# Side chains at the interface between a nanobody and MsrA

A cysteine set in a loop is the landmark of this site on the target, peptide methionine sulfoxide reductase MsrA, an enzyme that repairs oxidized methionine. The binder is a nanobody of 123 residues. All structures and outcomes here are computed predictions that await experimental testing.

Target sequence: MKSTQAESAEPVGHQASIPAGFSPTEWFKSHPVEASRLRTATFGAGCFWGVESTFQAIEGVTHTAVGYSGGTSANPTYKQVCSDGTGHAEVIELLFDPAVVSYDALLGVFWANHNPTTLNRQGPDIGTQYRSAIFFHDTEQRDAAEKSKAALAESGKWGARPIVTQIAPARPFYLAEEHHQRYLEKRGLTHCHTP

Starting nanobody: EVQLVESGGGLVQAGGSLRLSCAASGFDIKFFRMGWYRQAPGKQRVVVASIYVGGGTYYSNSVKGRFTISRDNAKNTVYLQMNSLKPEDTAVYYCAKLFNWGMGAGEESVDYWGQGTQVTVSS

Predicted starting complex, target first:
């Protein structure tokens, strides 16, 4: 690898996903200057591949990782999460530079890219792991998330269907295993990479 | 207010080419999956092509190799280049803003539709 050369091969102008074999903590220890100004945001909205690629396209989002959060079990395996017994959602956790992109802007992208009215599902993917969720990291994020949810409901976009998004304090984030991050992609869903 | 305005449709001979454009307003296309759908007379509206935020594309089997979807984020416009046109490509073509995180390519994945532009391919 390693480190610097792998990044030069990516066509995207923004921060790529954490490379295989690295935790977010290990990555930040090697990149401390960037971390000093950044803020964390955590969202669940179904399949994490599409969610990650969307946020990676946003200027000011500097780092993304996909994983599990919001449930009760520690260090869950993918299989345990799929059992629907852990309470974990599939989430993206990202770092952003608030001088470049606001949390409100990230919320706008979140709401516009999925159906937030289907309890514990996203399209054909059924289970608490696929729920719409915002896990806030401070009271400012909580207040922004709640305000944005109310505004969406008042806008009439979803008619009489209630916005069911969970808004809850952030809990420990468990990095998904590399080979499992592409699991839904391999099932031939259209929001995955084309062959 | 979200609007999608298609243009570039018309009458063309079999074997010919057309380029469809979709001008978007009320949102920034770079943050969303965008797509083209078509509805032939008496048939259901079906996906033709889509383009993901990261640049990946999807094509239905009937158009793969002949059509190319692209976007220009600076102009907030999506394109469909249609080459080697056949009479069976005759349809109303619709631009669509999709949920990037929705499942599948059916109409349930579409957030907003354009008004459509007619493409007629004569033999």
């Amino acid at each position: 690898m390693k480190s610097t050369q792998a990044e030069s091969a990516e066509p995207v102008g923004h921060q790529a996903s954490i490379p295989a074999g690295f935790s977010p903590t290990e990555w930040f220890k090697s990149h401390p200057v960037e971390a000093s100004r950044l803020r964390t945001a955590t969202f669940g909205a179904g399949c994490f591949w599409g969610v990650e690629s969307t946020f990676q396209a946003i200027e000011g989002v500097t780092h993304t990782a996909v994983g599990y959060s919001g449930g009760t079990s520690a260090n869950p395996t993918y299989k345990q999460v799929c059992s629907d017994g852990t309470g974990h959602a599939e989430v993206i956790e990202l770092l952003f530079d608030p001088a470049v992109v606001s949390y409100d802007a990230l919320l706008g992208v979140f709401w516009a890219n999925h159906n937030p009215t289907t309890l514990n599902r996203q399209g054909p993917d059924i289970g608490t792991q696929y729920r719409s969720a915002i896990f806030f990291h401070d009271t400012e994020q909580r207040d922004a998330a709640e305000k944005s949810k109310a505004a969406l409901a008042e806008s009439g976009k979803w008619g009489a269907r209630p916005i069911v998004t969970q808004i809850a304090p952030a809990r420990p984030f468990y990095l998904a295993e590399e080979h499992h991050q592409r699991y839904l992609e391999k099932r031939g869903l259209t929001h995955c990479h084309t062959p | 207010e979200v609007q999608l305005v298609e243009s570039g449709g018309g009458l063309v001979q079999a074997g010919g080419s057309l380029r469809l454009s979709c001008a978007a307003s009320g949102f920034d296309i770079k943050f969303f999956r965008m797509g083209w759908y078509r509805q032939a007379p008496g048939k259901q509206r079906v996906v033709v092509a889509s383009i993901y935020v990261g640049g990946g594309t999807y094509y239905s089997n009937s158009v793969k190799g002949r059509f190319t979807i692209s976007r220009d984020n600076a102009k907030n416009t999506v394109y469909l280049q249609m080459n080697s046109l056949k009479p069976e490509d005759t349809a109303v073509y619709y631009c669509a803003k999709l949920f990037n995180w929705g499942m599948g390519a059916g109409e349930e994945s579409v957030d907003y539709w354009g008004q459509g532009t007619q493409v007629t391919v004569s033999s």

Numbering runs sequentially along each chain, without an antibody scheme. Each trial makes one swap in the running best, initially the starting nanobody.

## The CDR3 pocket and its surroundings

Trial 1 assesses W101R in CDR3, and the binder is predicted to underperform the running best. The tryptophan fills a pocket lined by target A45, G50, V51, T54, F55, F110, N113 and H114, with hydrogen bonds to T54 and the backbones of G50 and N113. The arginine variant cannot be placed reliably, plausibly because this largely nonpolar pocket accommodates a charge poorly.

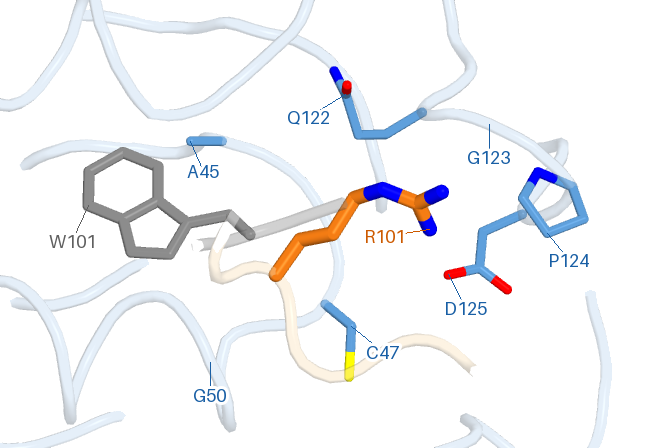
W101R near target A45, C47, G50 and Q122 to D125, with the old side chain gray, the new one orange and target residues blue. Only one of the repeated predictions is pictured each time, with dashes for its possible hydrogen bonds; a bond that most other predictions lack is treated as absent in the text.

In trial 2, the interface with F32N in CDR1 is likely about equal to that of the running best. The phenylalanine rests against target A112 and N113. The variant's binding geometry is uncertain, so contacts cannot explain the tolerance, and F32 stays.

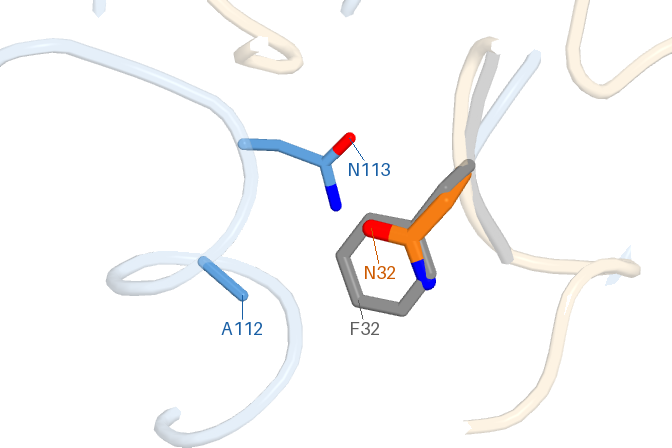
F32N beside target A112 and N113, with the variant laid onto the earlier design's pose.

In trial 3, Y52H in CDR2 keeps predicted affinity near baseline. The tyrosine contacts target T190 and H191 and hydrogen-bonds to the T190 backbone, whereas histidine packs against and hydrogen-bonds to H191. The nanobody shifts, bringing its Y58 against target P195 but separating its K97 from the target A112 backbone. Such gains and losses may cancel, and Y52 is kept.

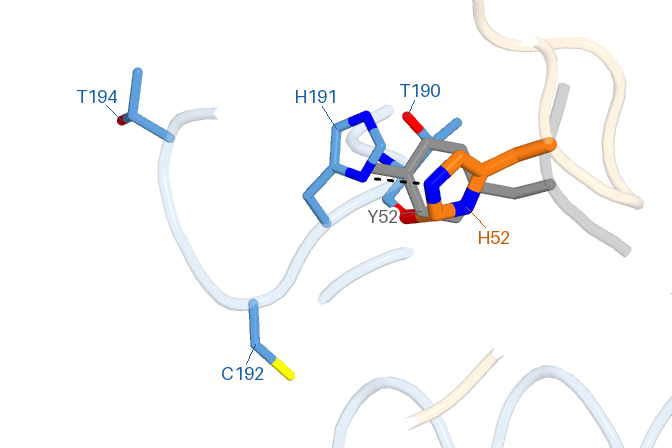
Y52H with target T190, H191, C192 and T194.

Under D111E in CDR3, trial 4, the interface is expected to become weaker. The aspartate forms a salt bridge with target K157, and no dependable pose emerges with glutamate. Since the charge is preserved, the extra methylene may spoil the geometry of the pair.

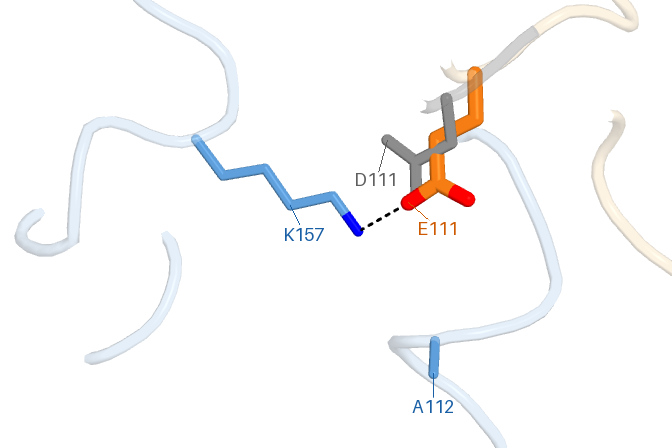
D111E with target A112 and K157.

Trial 5, W101F in CDR3, likely gives better binding. The smaller ring gives up target F55 and F110 and the hydrogen bonds to G50 and T54, but keeps the other pocket contacts and the backbone bond to N113. Next door, binder N100 gains hydrogen bonds to target S53 and the G50 backbone while losing its bond to the N113 backbone. Phenylalanine may therefore fill the pocket adequately while freeing polar partners for its neighbor. The swap is carried forward.

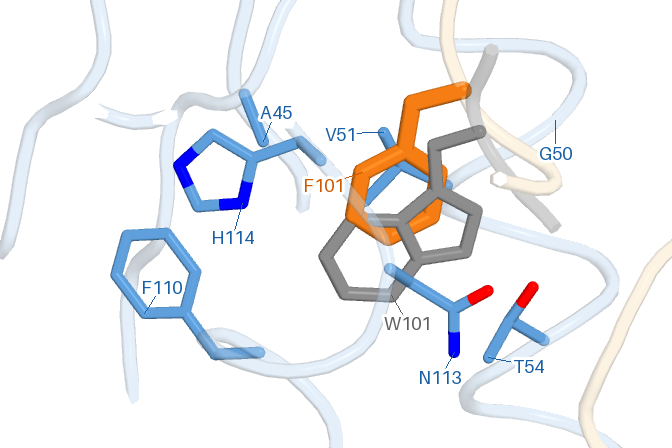
W101F among target A45, G50, V51, T54, F110, N113 and H114.

## CDR1 and the CDR3 flanks

Trial 6 assesses D111Y in CDR3, and the binder is predicted to fall far below the running best. Tyrosine removes the charge that pairs with target K157 and adds a bulky ring. Either could contribute, but the modelled complex is too uncertain to tell.

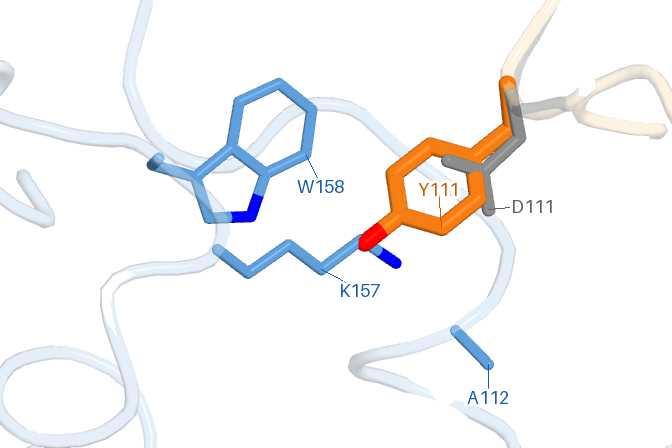
D111Y laid onto the earlier design's pose, near target A112, K157 and W158.

In trial 7, the interface with F31I in CDR1 is likely on a par with that of the running best. Isoleucine loses the ring's packing against target A57 and I58 but retains the backbone hydrogen bond to N113. This suggests that the ring itself adds little, though the swap is not adopted.

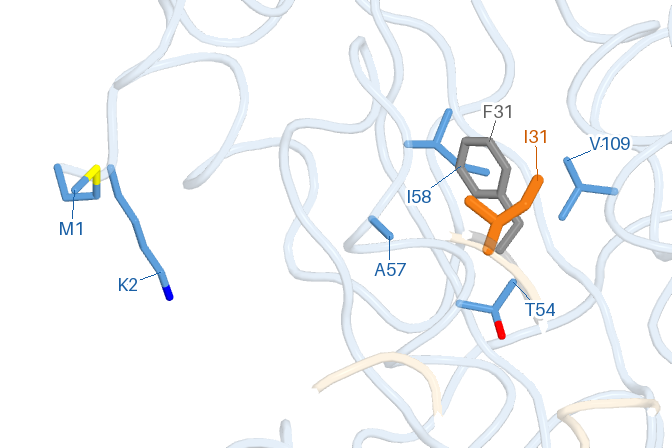
F31I near target T54, A57, I58 and V109.

Relative to the running best, D111S in trial 8 lowers predicted affinity. The short, neutral serine makes no lasting target contact in place of the salt bridge to K157. Binder K97 also loses its hydrogen bond to the target A112 backbone, and a new bond from binder Y52 to the target T190 backbone apparently fails to compensate.

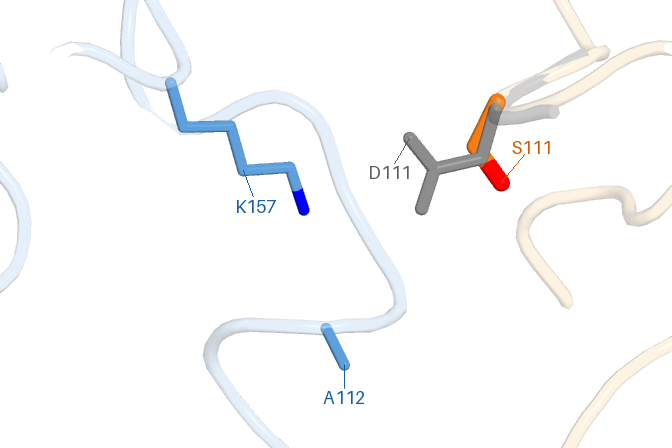
D111S with target A112 and K157.

Under F99E in CDR3, trial 9, the interface is expected to become much weaker. The phenylalanine lies against target N113, H114 and W158, while the glutamate variant has no well-defined placement. A carboxylate is presumably a poor substitute for a flat, nonpolar ring on this partly aromatic surface.

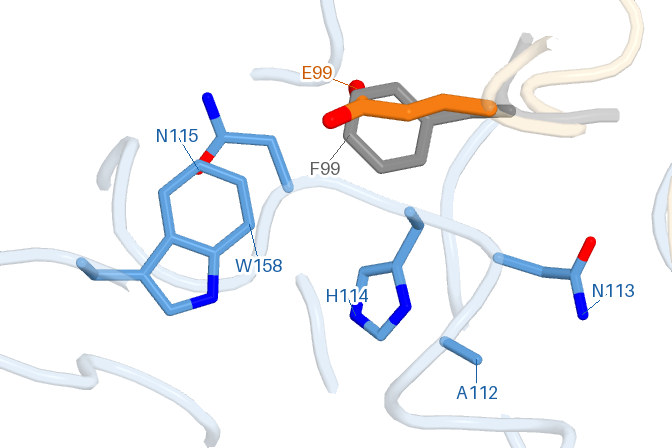
F99E beside target N113, H114, N115 and W158.

For F31L in CDR1, trial 10, the likely result is better binding. Leucine preserves both the packing against target A57 and I58 and the backbone bond to N113. Elsewhere, binder V53 loses contact with target T54, and binder N100 its bond to target S53. Leucine's shape may suit this patch better than a ring or the beta-branched isoleucine, although the contacts alone do not explain the gain. F31L joins W101F in the running best.

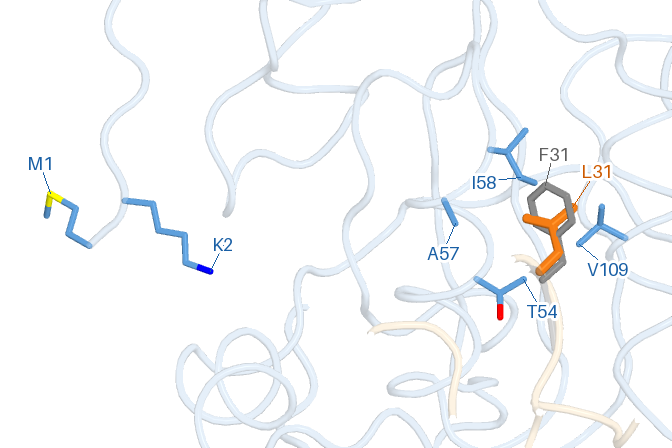
F31L near target T54, A57, I58 and V109.

Trial 11 assesses G102D in CDR3, and the binder is predicted to outperform the running best. Glycine only grazes target Q122, P124 and D125, and aspartate is similarly peripheral at Q122, G123 and P124. The gains lie elsewhere: binder V53 returns to target T54, binder N100 bonds again to target S53, and binder F101 reaches target F110. Replacing a flexible glycine may steady the loop in a favorable shape. The swap is retained.

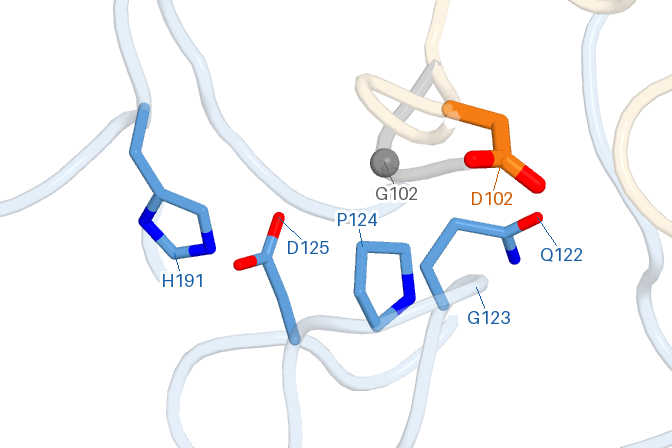
G102D beside target Q122 to D125 and H191.

## CDR2 and CDR1 along the target helices

In trial 12, the interface with V53Q in CDR2 is likely far worse than that of the running best. Valine sits against S53 and T54 on a target helix, with a backbone hydrogen bond to S53, whereas glutamine merely brushes them and T190. The pose moves, breaking the bonds from binder L31 to target N113 and from binder K97 to target A112. The longer, polar side chain seems not to fit this close approach.

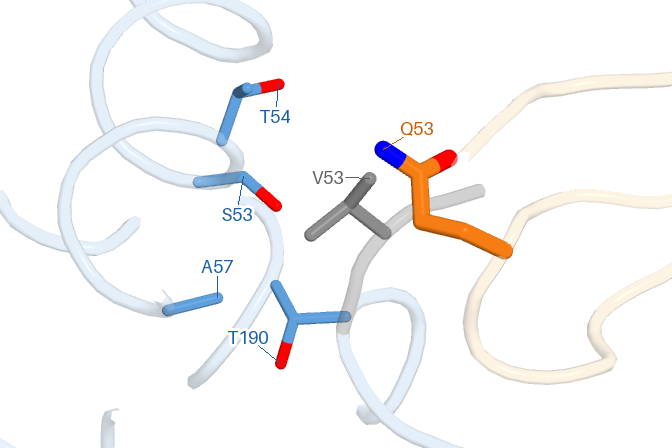
V53Q with target S53, T54, A57 and T190.

Against the same baseline, F32Q in CDR1, trial 13, sharply lowers predicted affinity. Glutamine only skims target A112 and N113, where the ring packs. Binder N100 gains contact with target N113 but loses its bond to target S53, and binder F101 parts from target G50. Because F32N is neutral in the starting design, the cost may depend on the intervening swaps or on glutamine itself.

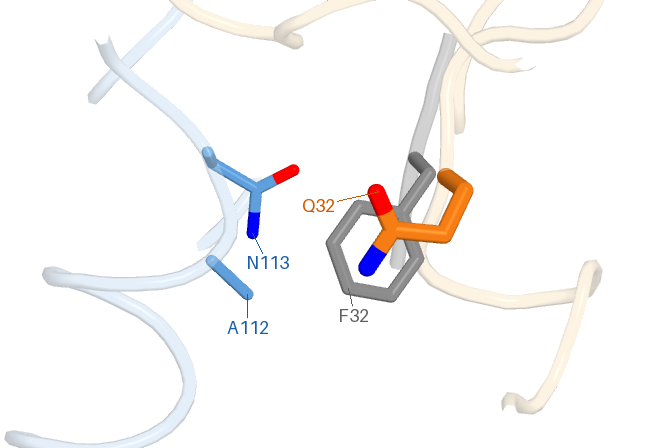
F32Q beside target A112 and N113.

Under G54I in CDR2, trial 14, the modelled interface becomes weaker. Glycine has no persistent target contact, and isoleucine adds packing against target S53 and L184. However, neighboring binder V53 loses its packing against target S53 and T54, suggesting that the added bulk displaces a more useful contact.

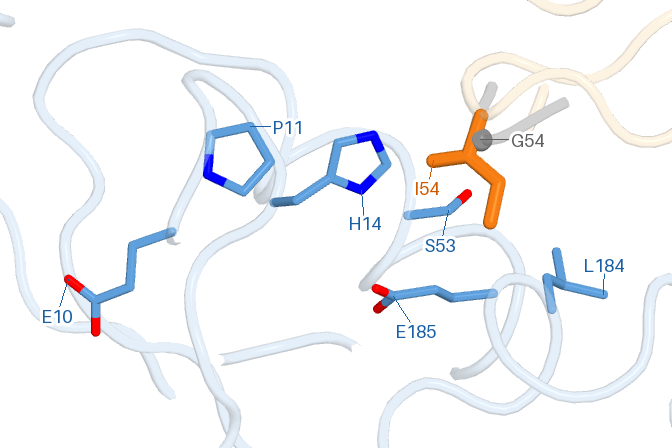
G54I near target H14, S53, L184 and E185.

Trial 15, G54E, likely gives worse binding. Unlike glycine, glutamate reaches target S53 and L184 and hydrogen-bonds to S53. In exchange, binder V53 leaves target T54 and binder F101 leaves target F110, so the disturbance may extend into the pocket.

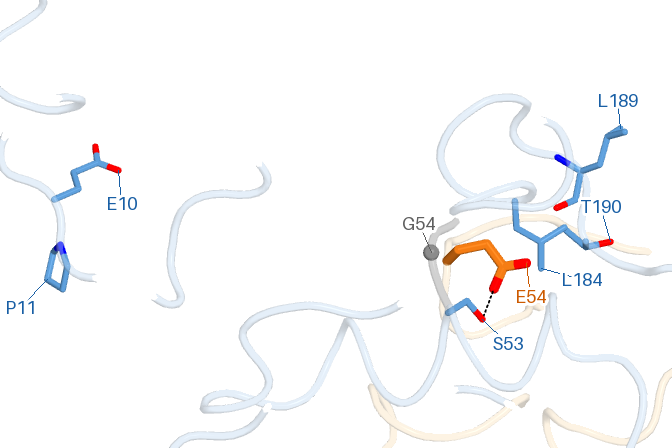
G54E near target S53, L184, L189 and T190.

Trial 16 assesses G54Y, and the binder is predicted to trail the running best. Tyrosine lies against target S53, L184 and E185 and hydrogen-bonds to the L189 backbone, but binder V53 and F101 lose packing against target S53 and G50, respectively. Aliphatic, acidic and aromatic replacements all disturb binder V53, which suggests that the loop benefits from glycine's small size or backbone freedom.

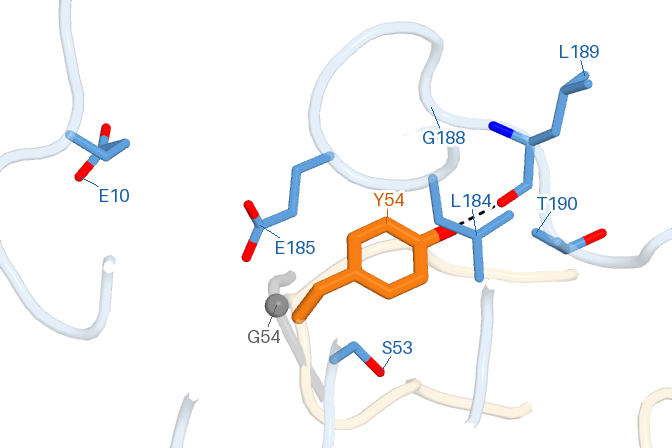
G54Y near target S53, L184, E185 and L189.

## The periphery of the interface

In trial 17, the interface with S50I at the base of CDR2 is likely much poorer than that of the running best. Neither side chain holds a target contact, yet the nanobody shifts, its L31 losing target A57 and N113 and its F32 losing target N113. The effect is presumably indirect, with the larger isoleucine altering how the binding loops sit.

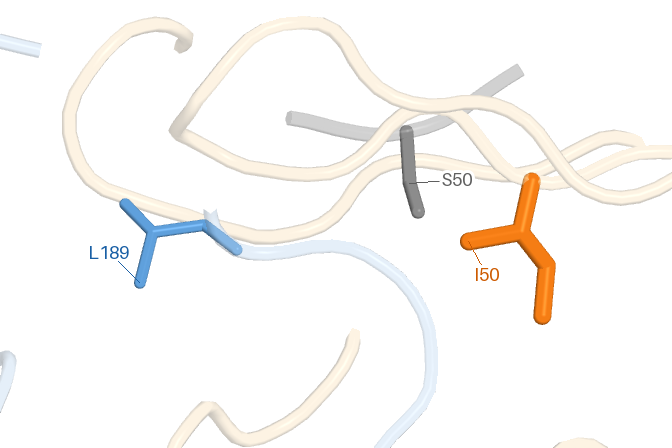
S50I with target L189.

Compared with the running best, M103D in CDR3, trial 18, lowers computed affinity. Methionine rests against the target's landmark cysteine, C47. Aspartate instead contacts target H191 and hydrogen-bonds to the C192 backbone, while binder V53 loses packing against target S53. A flexible, nonpolar side chain appears better suited to the space beside the cysteine.

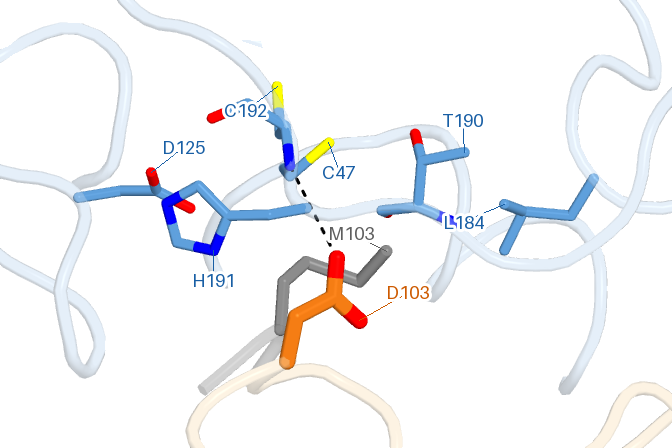
M103D near target C47, D125, H191 and C192.

## The interface as a whole

The best design overall carries F31L, W101F and G102D. It is predicted to bind far better than the starting nanobody, and its interface is modelled with confidence.

Final nanobody: EVQLVESGGGLVQAGGSLRLSCAASGFDIKLFRMGWYRQAPGKQRVVVASIYVGGGTYYSNSVKGRFTISRDNAKNTVYLQMNSLKPEDTAVYYCAKLFNFDMGAGEESVDYWGQGTQVTVSS

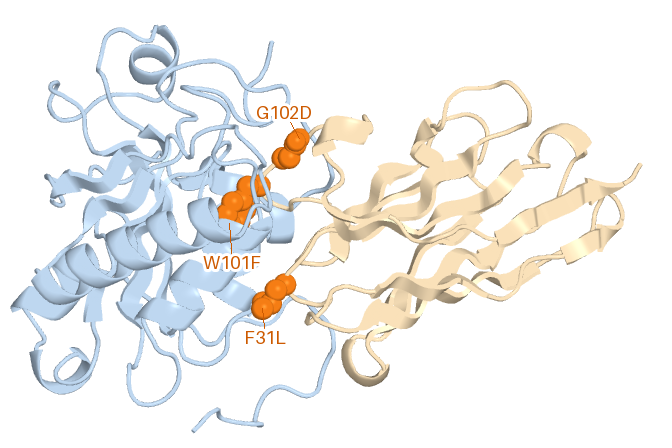
The final complex, with the target pale blue, the binder pale orange and side chains that differ from the start as orange spheres.

The predictions favor an interface carried by CDR3. Binder position 101 takes an aromatic ring, preferably phenylalanine, in the pocket around target V51, T54 and F110, while binder F99 covers target H114 and W158. Between them, N100 supplies hydrogen bonds to target G50, S53, T54 and N113. Aspartate is favored at binder 102, perhaps for loop shape, and at 111, where both charge and length seem to matter for pairing with target K157. Binder M103 provides nonpolar contact with target C47, and binder K97, itself untested, bonds to the target A112 backbone.

Around this core, the predictions favor binder L31 against target A57 and I58, binder V53 against target S53 and T54, and, in the final design at least, binder F32 against target A112 and N113. They disfavor the charged replacements tried at binder 99, 101 and 103, glutamine at 32 or 53, and added bulk at 50 or 54. New contacts at the edge appear to be worth less than keeping the central residues seated.